# Reshaping a minibinder for a bacterial DNA repair methyltransferase

An arginine projected from a helix of the target, bacterial methylated-DNA--protein-cysteine methyltransferase, and met aromatic rings, acidic side chains and backbone from a 76-residue minibinder. Every structure and outcome described here was computed rather than measured.

Target sequence: MQIRYTIMDSPLGRLLVAATSCGISAVSLGDDDAHLERELRAEYPQAELVRDEAIGAALGPILGYLEGQRPPLDLALDVEATAFQRRVWQELQAIPYGETRTYLQIAAALGNPKAVRAVGRACATNPVSLLIPCHRAVGSDGKLHGFRWGLDRKQALLDLEQGQPIRQHQGR

Starting binder: SLFDFDFDFGFDFDELEYEFLRYMREHAGRFSGREQRLIWRAWANVEDENMREFVDVVKNAEPEYRRAYLRRVVSQ

Folding the sequences together gives this model.
């Protein structure tokens, strides 16, 4: 399996997007290209990874979203997931822009309110951030609890969805 | 990074999550890339009540037993 990827600047630092012929397979954020590439390799250890800037033509919706536009983020996905991950990710995709749900609300929606930590793990293993909006899952205690790319980025995404443009991320 | 993920949801099992995450950060190199991927998929799917068993299997089980266990967890 071949996966093509590009890395480019965004308001939240370096943005890596990876895709197969069937859809987007990774969306990640960071400050270090080598680290982003290691994370992609870990996600797809058996794939041939090819840096290919031509896939950038499909990135307009993602970059527009980060710049405060509200384009449809209905890009096709090509991700491998457990049945439980798919159920959680479907619940996340159903959360409207500008809204949040608690991890407990998500677990309860799945029929198991005791599965809060498992919901958290499914959020943490989301390979396509933004397209599966795991930043919209928050704690019932008001805490953010986690975002694979850093709580500062999670807060920035939540603020963006409340009408506050992202200030340039400084890699802190 | 998974170090930026806070699993403190107000339940008693926080230490197991951090034990597992620390172990993988320090020792993932003992596993092939394919097995590391299987471990992470199983971790995402394991029920909280089985987390101690999961961590013990990842750290201590013989490779064939571990693979079979992880495949079962992933398919649940």
């Amino acid at each position: 399996m071949q996966i093509r990827y590009t890395i480019m600047d965004s308001p939240l630092g370096r943005l890596l997007v990876a895709a197969t012929s069937c859809g987007i397979s990774a969306v990640s954020l960071g400050d270090d290209d080598a680290h982003l590439e290691r994370e992609l390799r870990a996600e797809y250890p058996q794939a041939e990874l090819v840096r290919d800037e031509a896939i950038g033509a499909a990135l307009g919706p993602i970059l527009g979203y980060l710049e405060g536009q509200r384009p449809p983020l209905d890009l096709a996905l090509d991700v491998e997931a457990t049945a439980f991950q798919r159920r959680v990710w479907q619940e996340l995709q159903a959360i409207p822009y500008g809204e949040t749900r608690t991890y407990l609300q998500i677990a309860a929606a799945l029929g198991n309110p005791k599965a809060v930590r498992a919901v958290g793990r499914a959020c943490a293993t989301n390979p396509v951030s933004l397209l599966i909006p795991c930043h919209r899952a928050v704690g019932s205690d008001g805490k953010l609890h986690g975002f694979r790319w850093g709580l500062d980025r999670k807060q920035a995404l939540l603020d963006l969805e409340q009408g506050q443009p992202i200030r340039q991320h400084q890699g802190r | 990074s998974l170090f930026d993920f806070d699993f403190d949801f107000g339940f008693d099992f926080d230490e197991l999550e951090y034990e597992f995450l620390r172990y993988m950060r320090e020792h993932a190199g003992r596993f092939s890339g394919r097995e590391q991927r299987l471990i992470w998929r199983a971790w995402a799917n394991v029920e909280d009540e089985n987390m101690r068993e999961f961590v013990d299997v990842v750290k201590n089980a013989e490779p064939e037993y571990r693979r079979a266990y992880l495949r079962r967890v992933v398919s649940q």

That arginine was R121. The binder's F7, W43 and M51 lay against it, while E17 and D48 paired with its charge. The binder's long N-terminal loop also reached target Y103, R117 and H145, and its second helix met E43, T82 and T125. Each step made one or two swaps in the reference, meaning the best design so far.

## Step 1: V46D

V46D, in the loop after the binder's second helix, ranked worse than the starting design. V46 had hydrogen-bonded to target R121 through its backbone. An aspartate might seem a natural partner for arginine, but the variant could not be placed reliably, so its contacts offered no explanation. Valine stayed.

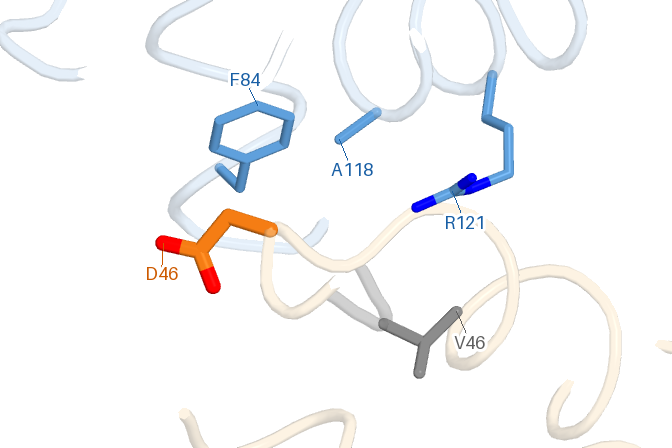
V46D is overlaid on the earlier pose, with the old side chain gray, the new one orange, and target F84, A118 and R121 blue. Throughout, dashed lines are the polar contacts of just the one model drawn; the text goes by what most predictions agree on, which may be fewer bonds.

## Step 2: V74F

The swap V74F, in the fourth helix, was expected to hurt. Valine had only grazed target T82, and the phenylalanine variant had no dependable binding geometry. The ring may have been too bulky for this spot, though that remained a guess. The reference was unchanged.

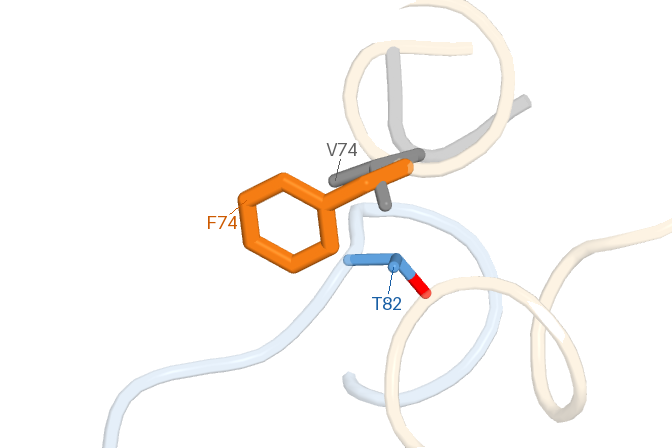
V74F is shown beside target T82.

## Step 3: R41L

R41L, in the second helix, brought a predicted gain. Arginine had skimmed target E80, A81 and T82, whereas leucine settled against E80, suggesting that a compact nonpolar group fitted better there. Even a charged residue such as glutamate offers carbon atoms for packing. Although binder R37 lost its hydrogen bond to the target's E43 backbone and its contact with P45, L41 was carried forward.

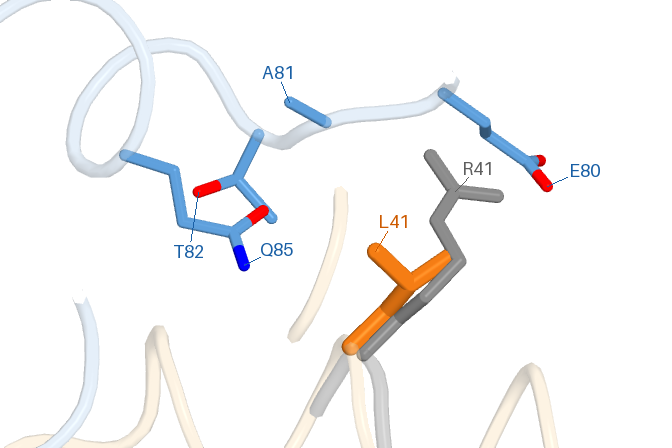
R41L appears with target E80, A81, T82 and Q85.

## Step 4: F11D and E17D

Together, F11D in the long loop and E17D in the first helix ranked better. F11 had rested on target V116 and R117, while D11 hardly reached R117. The shorter D17 kept the salt bridge to target R121 but no longer packed against it.

The binder also shifted, moving its L2 from target A124 and T125 to A42 and E43. Since both edited positions lost contact, the benefit may have come from this repositioning. Neither swap was isolated, and both entered the reference.

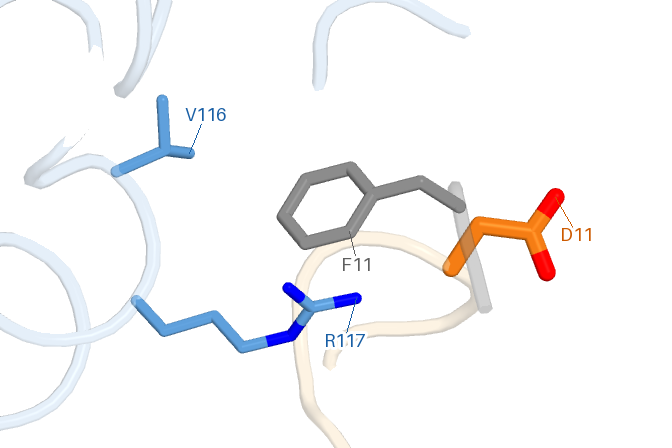
F11D is drawn near target V116 and R117.

## Step 5: F5Y and D17V

Combining F5Y in the loop with D17V in the first helix left the ranking about the same. F5 had touched target A124; in a shifted pose, tyrosine also reached G146, F147 and R148 and hydrogen-bonded to the G146 backbone. Valine, however, gave up the salt bridge to target R121. The gains and losses may have cancelled, and neither swap was kept.

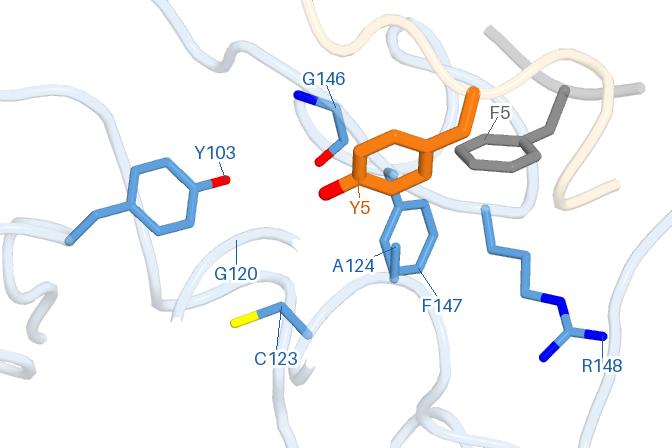
F5Y is shown among target residues including A124, G146, F147 and R148.

## Step 6: D12L and E47P

The loop swaps D12L and E47P were expected to enhance affinity. D12 had contacted target V116 and hydrogen-bonded to R117 and H145. Leucine instead lay against Y103, G120 and H145, where two rings and a glycine offered a plausible seat for a nonpolar side chain. Elsewhere, binder F9 reached target A124 as F5 and F7 left it, and binder D48 added a salt bridge to R117.

Position 47 only brushed target R121 before and after, but proline could have stiffened its loop, so the credit could not be divided. Both swaps were retained.

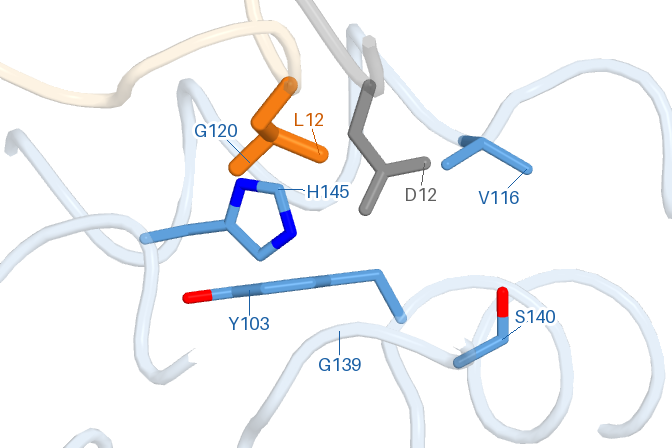
D12L appears beside target Y103, V116, G120 and H145.

## Step 7: D11F and L12D

Restoring two original loop residues with D11F and L12D produced a large predicted loss. Phenylalanine removed a negative charge close to target D141, yet made only glancing contact with Y103, R117 and H145. Aspartate abandoned leucine's place on Y103, G120 and H145 and scarcely met R117. The lost packing probably outweighed any relief from repulsion, and the reference stood.

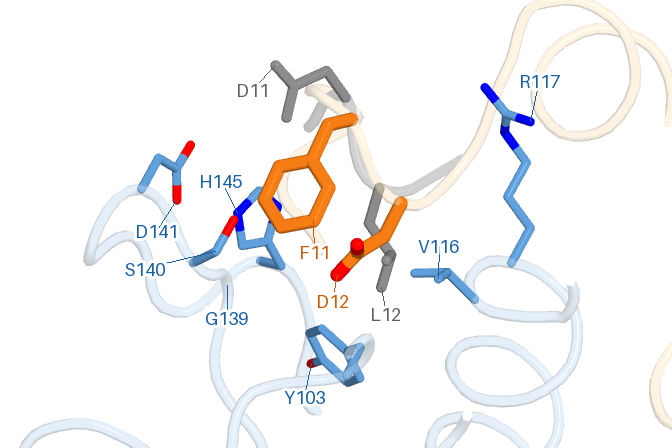
D11F and L12D are shown with target Y103, R117, D141 and H145.

## Step 8: L2Y and F5N

L2Y and F5N, near the binder's N terminus, ranked worse. L2 had nestled against target A42 and E43; tyrosine hydrogen-bonded to E43 and reached R148 but left A42. Asparagine made no lasting target contact where F5 had leaned on R148. Either loss of nonpolar contact could have been responsible, and both swaps were dropped.

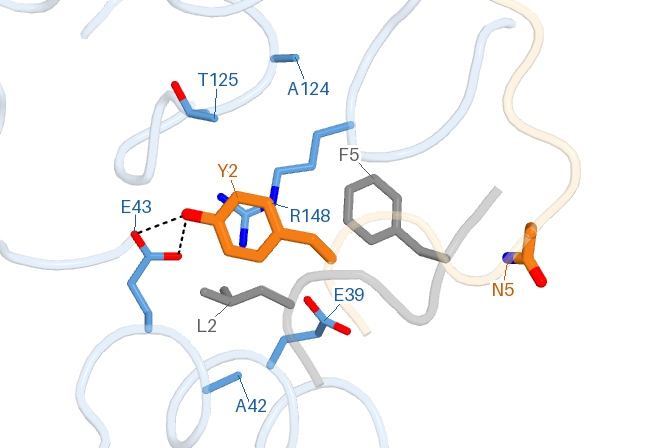
L2Y and F5N are drawn with target residues including A42, E43 and R148.

## Step 9: L2D

On its own, L2D was predicted to be severely damaging. Aspartate left target A42 and E43 for a salt bridge with R38, while binder R37 lost packing against E43 and P45 and binder L12 lost G120. A carboxylate probably suited the neighborhood of acidic E43 poorly, and the new ion pair did not appear to compensate. Leucine remained.

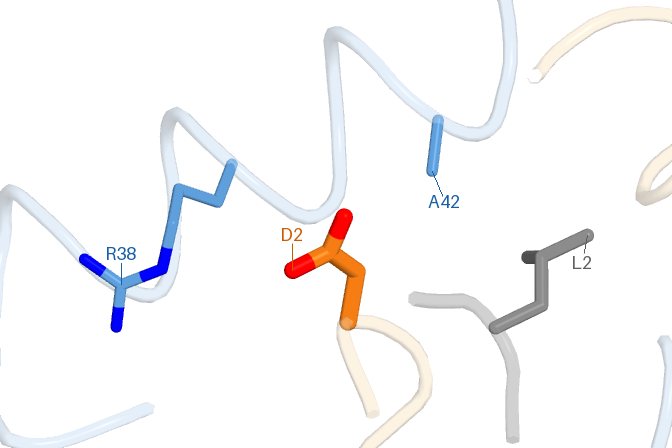
L2D is shown near target R38 and A42, with the old binder overlaid on the new pose.

## Step 10: L2R

The opposite charge, L2R, was expected to reduce affinity. Arginine formed a salt bridge with target E43 and a hydrogen bond to the T125 backbone, but approached the positive R148. Binder F5 lost its contact with R148, and F9 its backbone hydrogen bond to target H145. With either charge faring worse, leucine's simple packing seemed the better match, and it was kept.

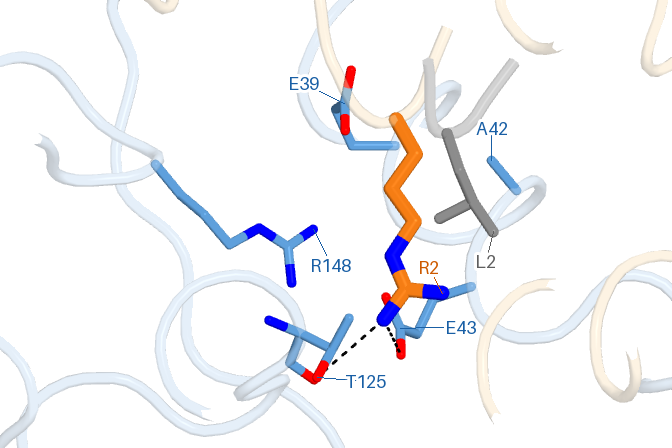
L2R appears with target E39, A42, E43, T125 and R148.

## Step 11: R34K and L41R

The second-helix pair R34K and L41R ranked far worse and was discarded. Lysine still touched target Q46 but lacked arginine's hydrogen bond to it. R41 replaced leucine's packing against target E80 with a salt bridge, and binder W40 lost contact with T125. Step 3 suggested that removing leucine explained part of the decline; the share due to R34K was unknown.

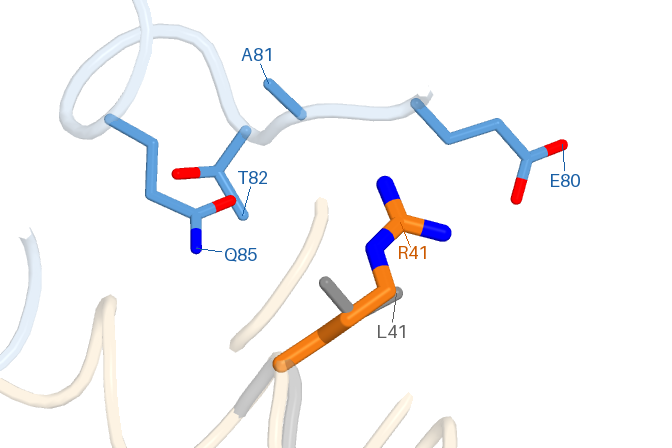
L41R is drawn beside target E80, A81, T82 and Q85.

## Step 12: L12D and W40Y

A predicted loss followed L12D in the loop and W40Y in the second helix. Aspartate hydrogen-bonded to target H145 but gave up Y103 and G120. Tyrosine preserved tryptophan's contact with target T125 and exchanged packing on R148 for a hydrogen bond. As in step 7, suspicion fell on aspartate at position 12, though a second swap again clouded the comparison. Neither was adopted.

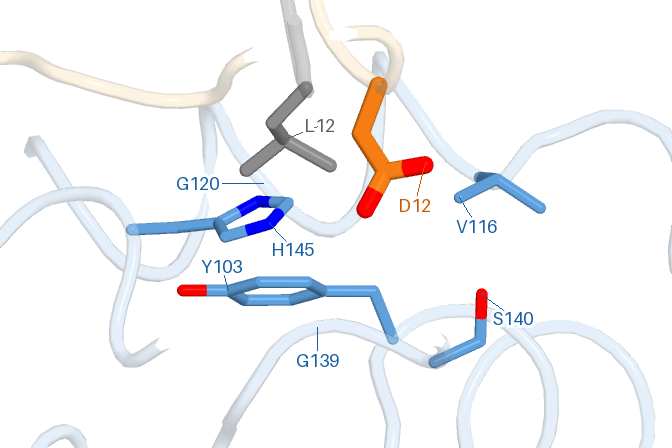
L12D is shown near target Y103, V116, G120 and H145.

## Step 13: F13W

Enlarging a loop aromatic with F13W was predicted to be tolerated, ranking about level with the reference. Tryptophan retained phenylalanine's contacts with target G120 and R121, added R117 and A124, and hydrogen-bonded to the R117 backbone. Neighboring binder L12 lost G120, however, which may have offset those additions. F13 stayed.

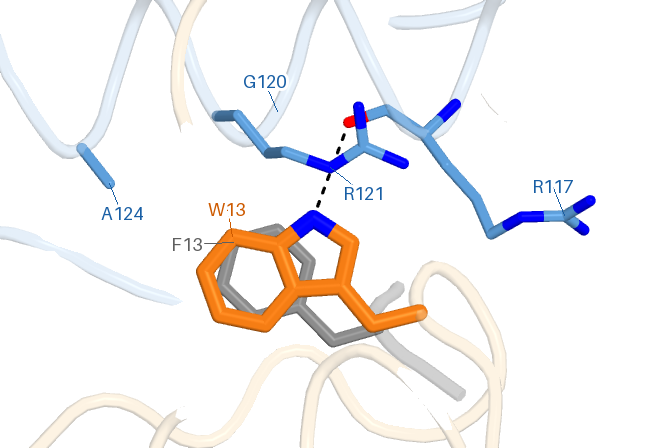
F13W appears with target R117, G120, R121 and A124.

## Step 14: L12T and D17E

L12T in the loop and D17E in the first helix made no appreciable difference to the ranking. Threonine lost target G120 but still touched Y103 and hydrogen-bonded to H145. Glutamate kept the salt bridge to target R121 and added packing against it. Threonine's methyl and hydroxyl groups may have made it an adequate substitute, unless glutamate masked a cost. The reference was retained.

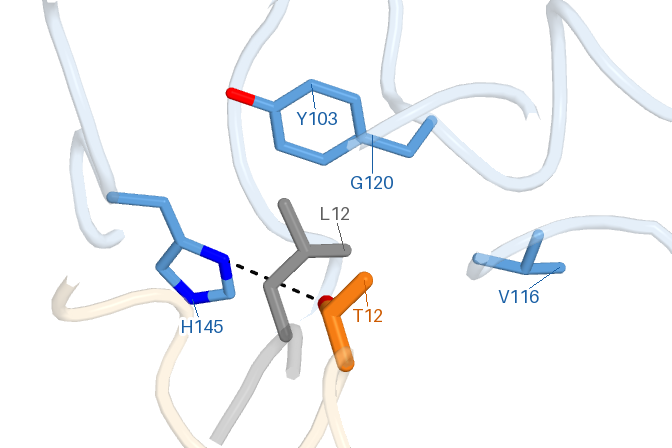
L12T is drawn with target Y103, V116, G120 and H145.

## Step 15: A44Y and V46Y

A44Y in the second helix and V46Y just beyond it were expected to hurt greatly. Alanine had fitted against target Q85 and T125; tyrosine left T125 and spread over T82, F84, Q85, R121 and A122. Y46 preserved the backbone hydrogen bond to R121.

Meanwhile, binder N45 lost its hydrogen bond to target T82, L41 left E80, and L12 left H145. The added bulk may have displaced these neighbors, although neither tyrosine was tested alone. Both were rejected.

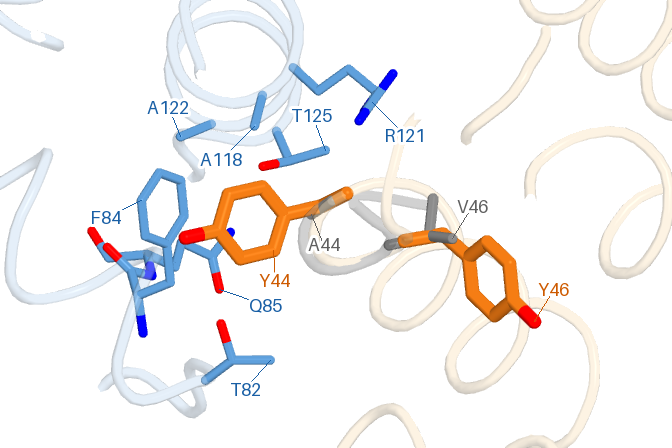
A44Y and V46Y are shown among target residues including T82, F84, Q85, R121 and T125.

## The resulting design: F11D, D12L, E17D, R41L and E47P

The best design was the reference established in step 6. It ranked far better than the start, and its interface was predicted with confidence.

Final binder: SLFDFDFDFGDLFDELDYEFLRYMREHAGRFSGREQRLIWLAWANVPDENMREFVDVVKNAEPEYRRAYLRRVVSQ

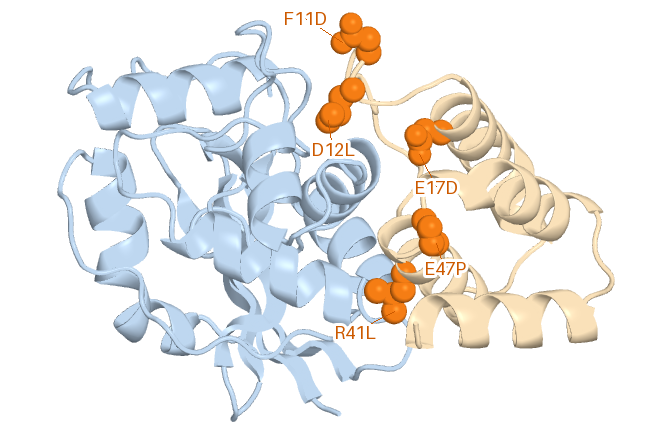
The final complex is shown with the target pale blue, the binder pale orange, and side chains that differ from the start as orange spheres.

## What this target wanted from a binder

The predictions favored a design that surrounded the target's arginines with both acids and nonpolar surface. Binder D14, D17 and D48 supplied salt bridges to the R117 and R121 pair, while F13, W43 and M51 lay against R121, and F5 and W40 against R148. Binder F9 covered target A124 and H145 through F147, and R34, R37 and N45 made polar contacts with Q46, E43, E80 and T82. Many of these roles were seen in the models without being tested individually.

The clearest predicted preferences were for leucine at binder position 2, against target A42 and E43, and at position 41, against E80. Paired swaps suggested that position 12 needed a side chain able to pack against target Y103, such as leucine or perhaps threonine, and that positions 44 and 46 were best left small. D11, D17 and P47 belonged to favorable pairs, with their separate contributions unresolved.

The predictions disfavored either charge at binder position 2, arginine at 41, aspartate at 46 and probably at 12, phenylalanine at 74, and tyrosines at 44 and 46 together. A new salt bridge or hydrogen bond repeatedly brought no predicted gain when existing packing was lost along with it.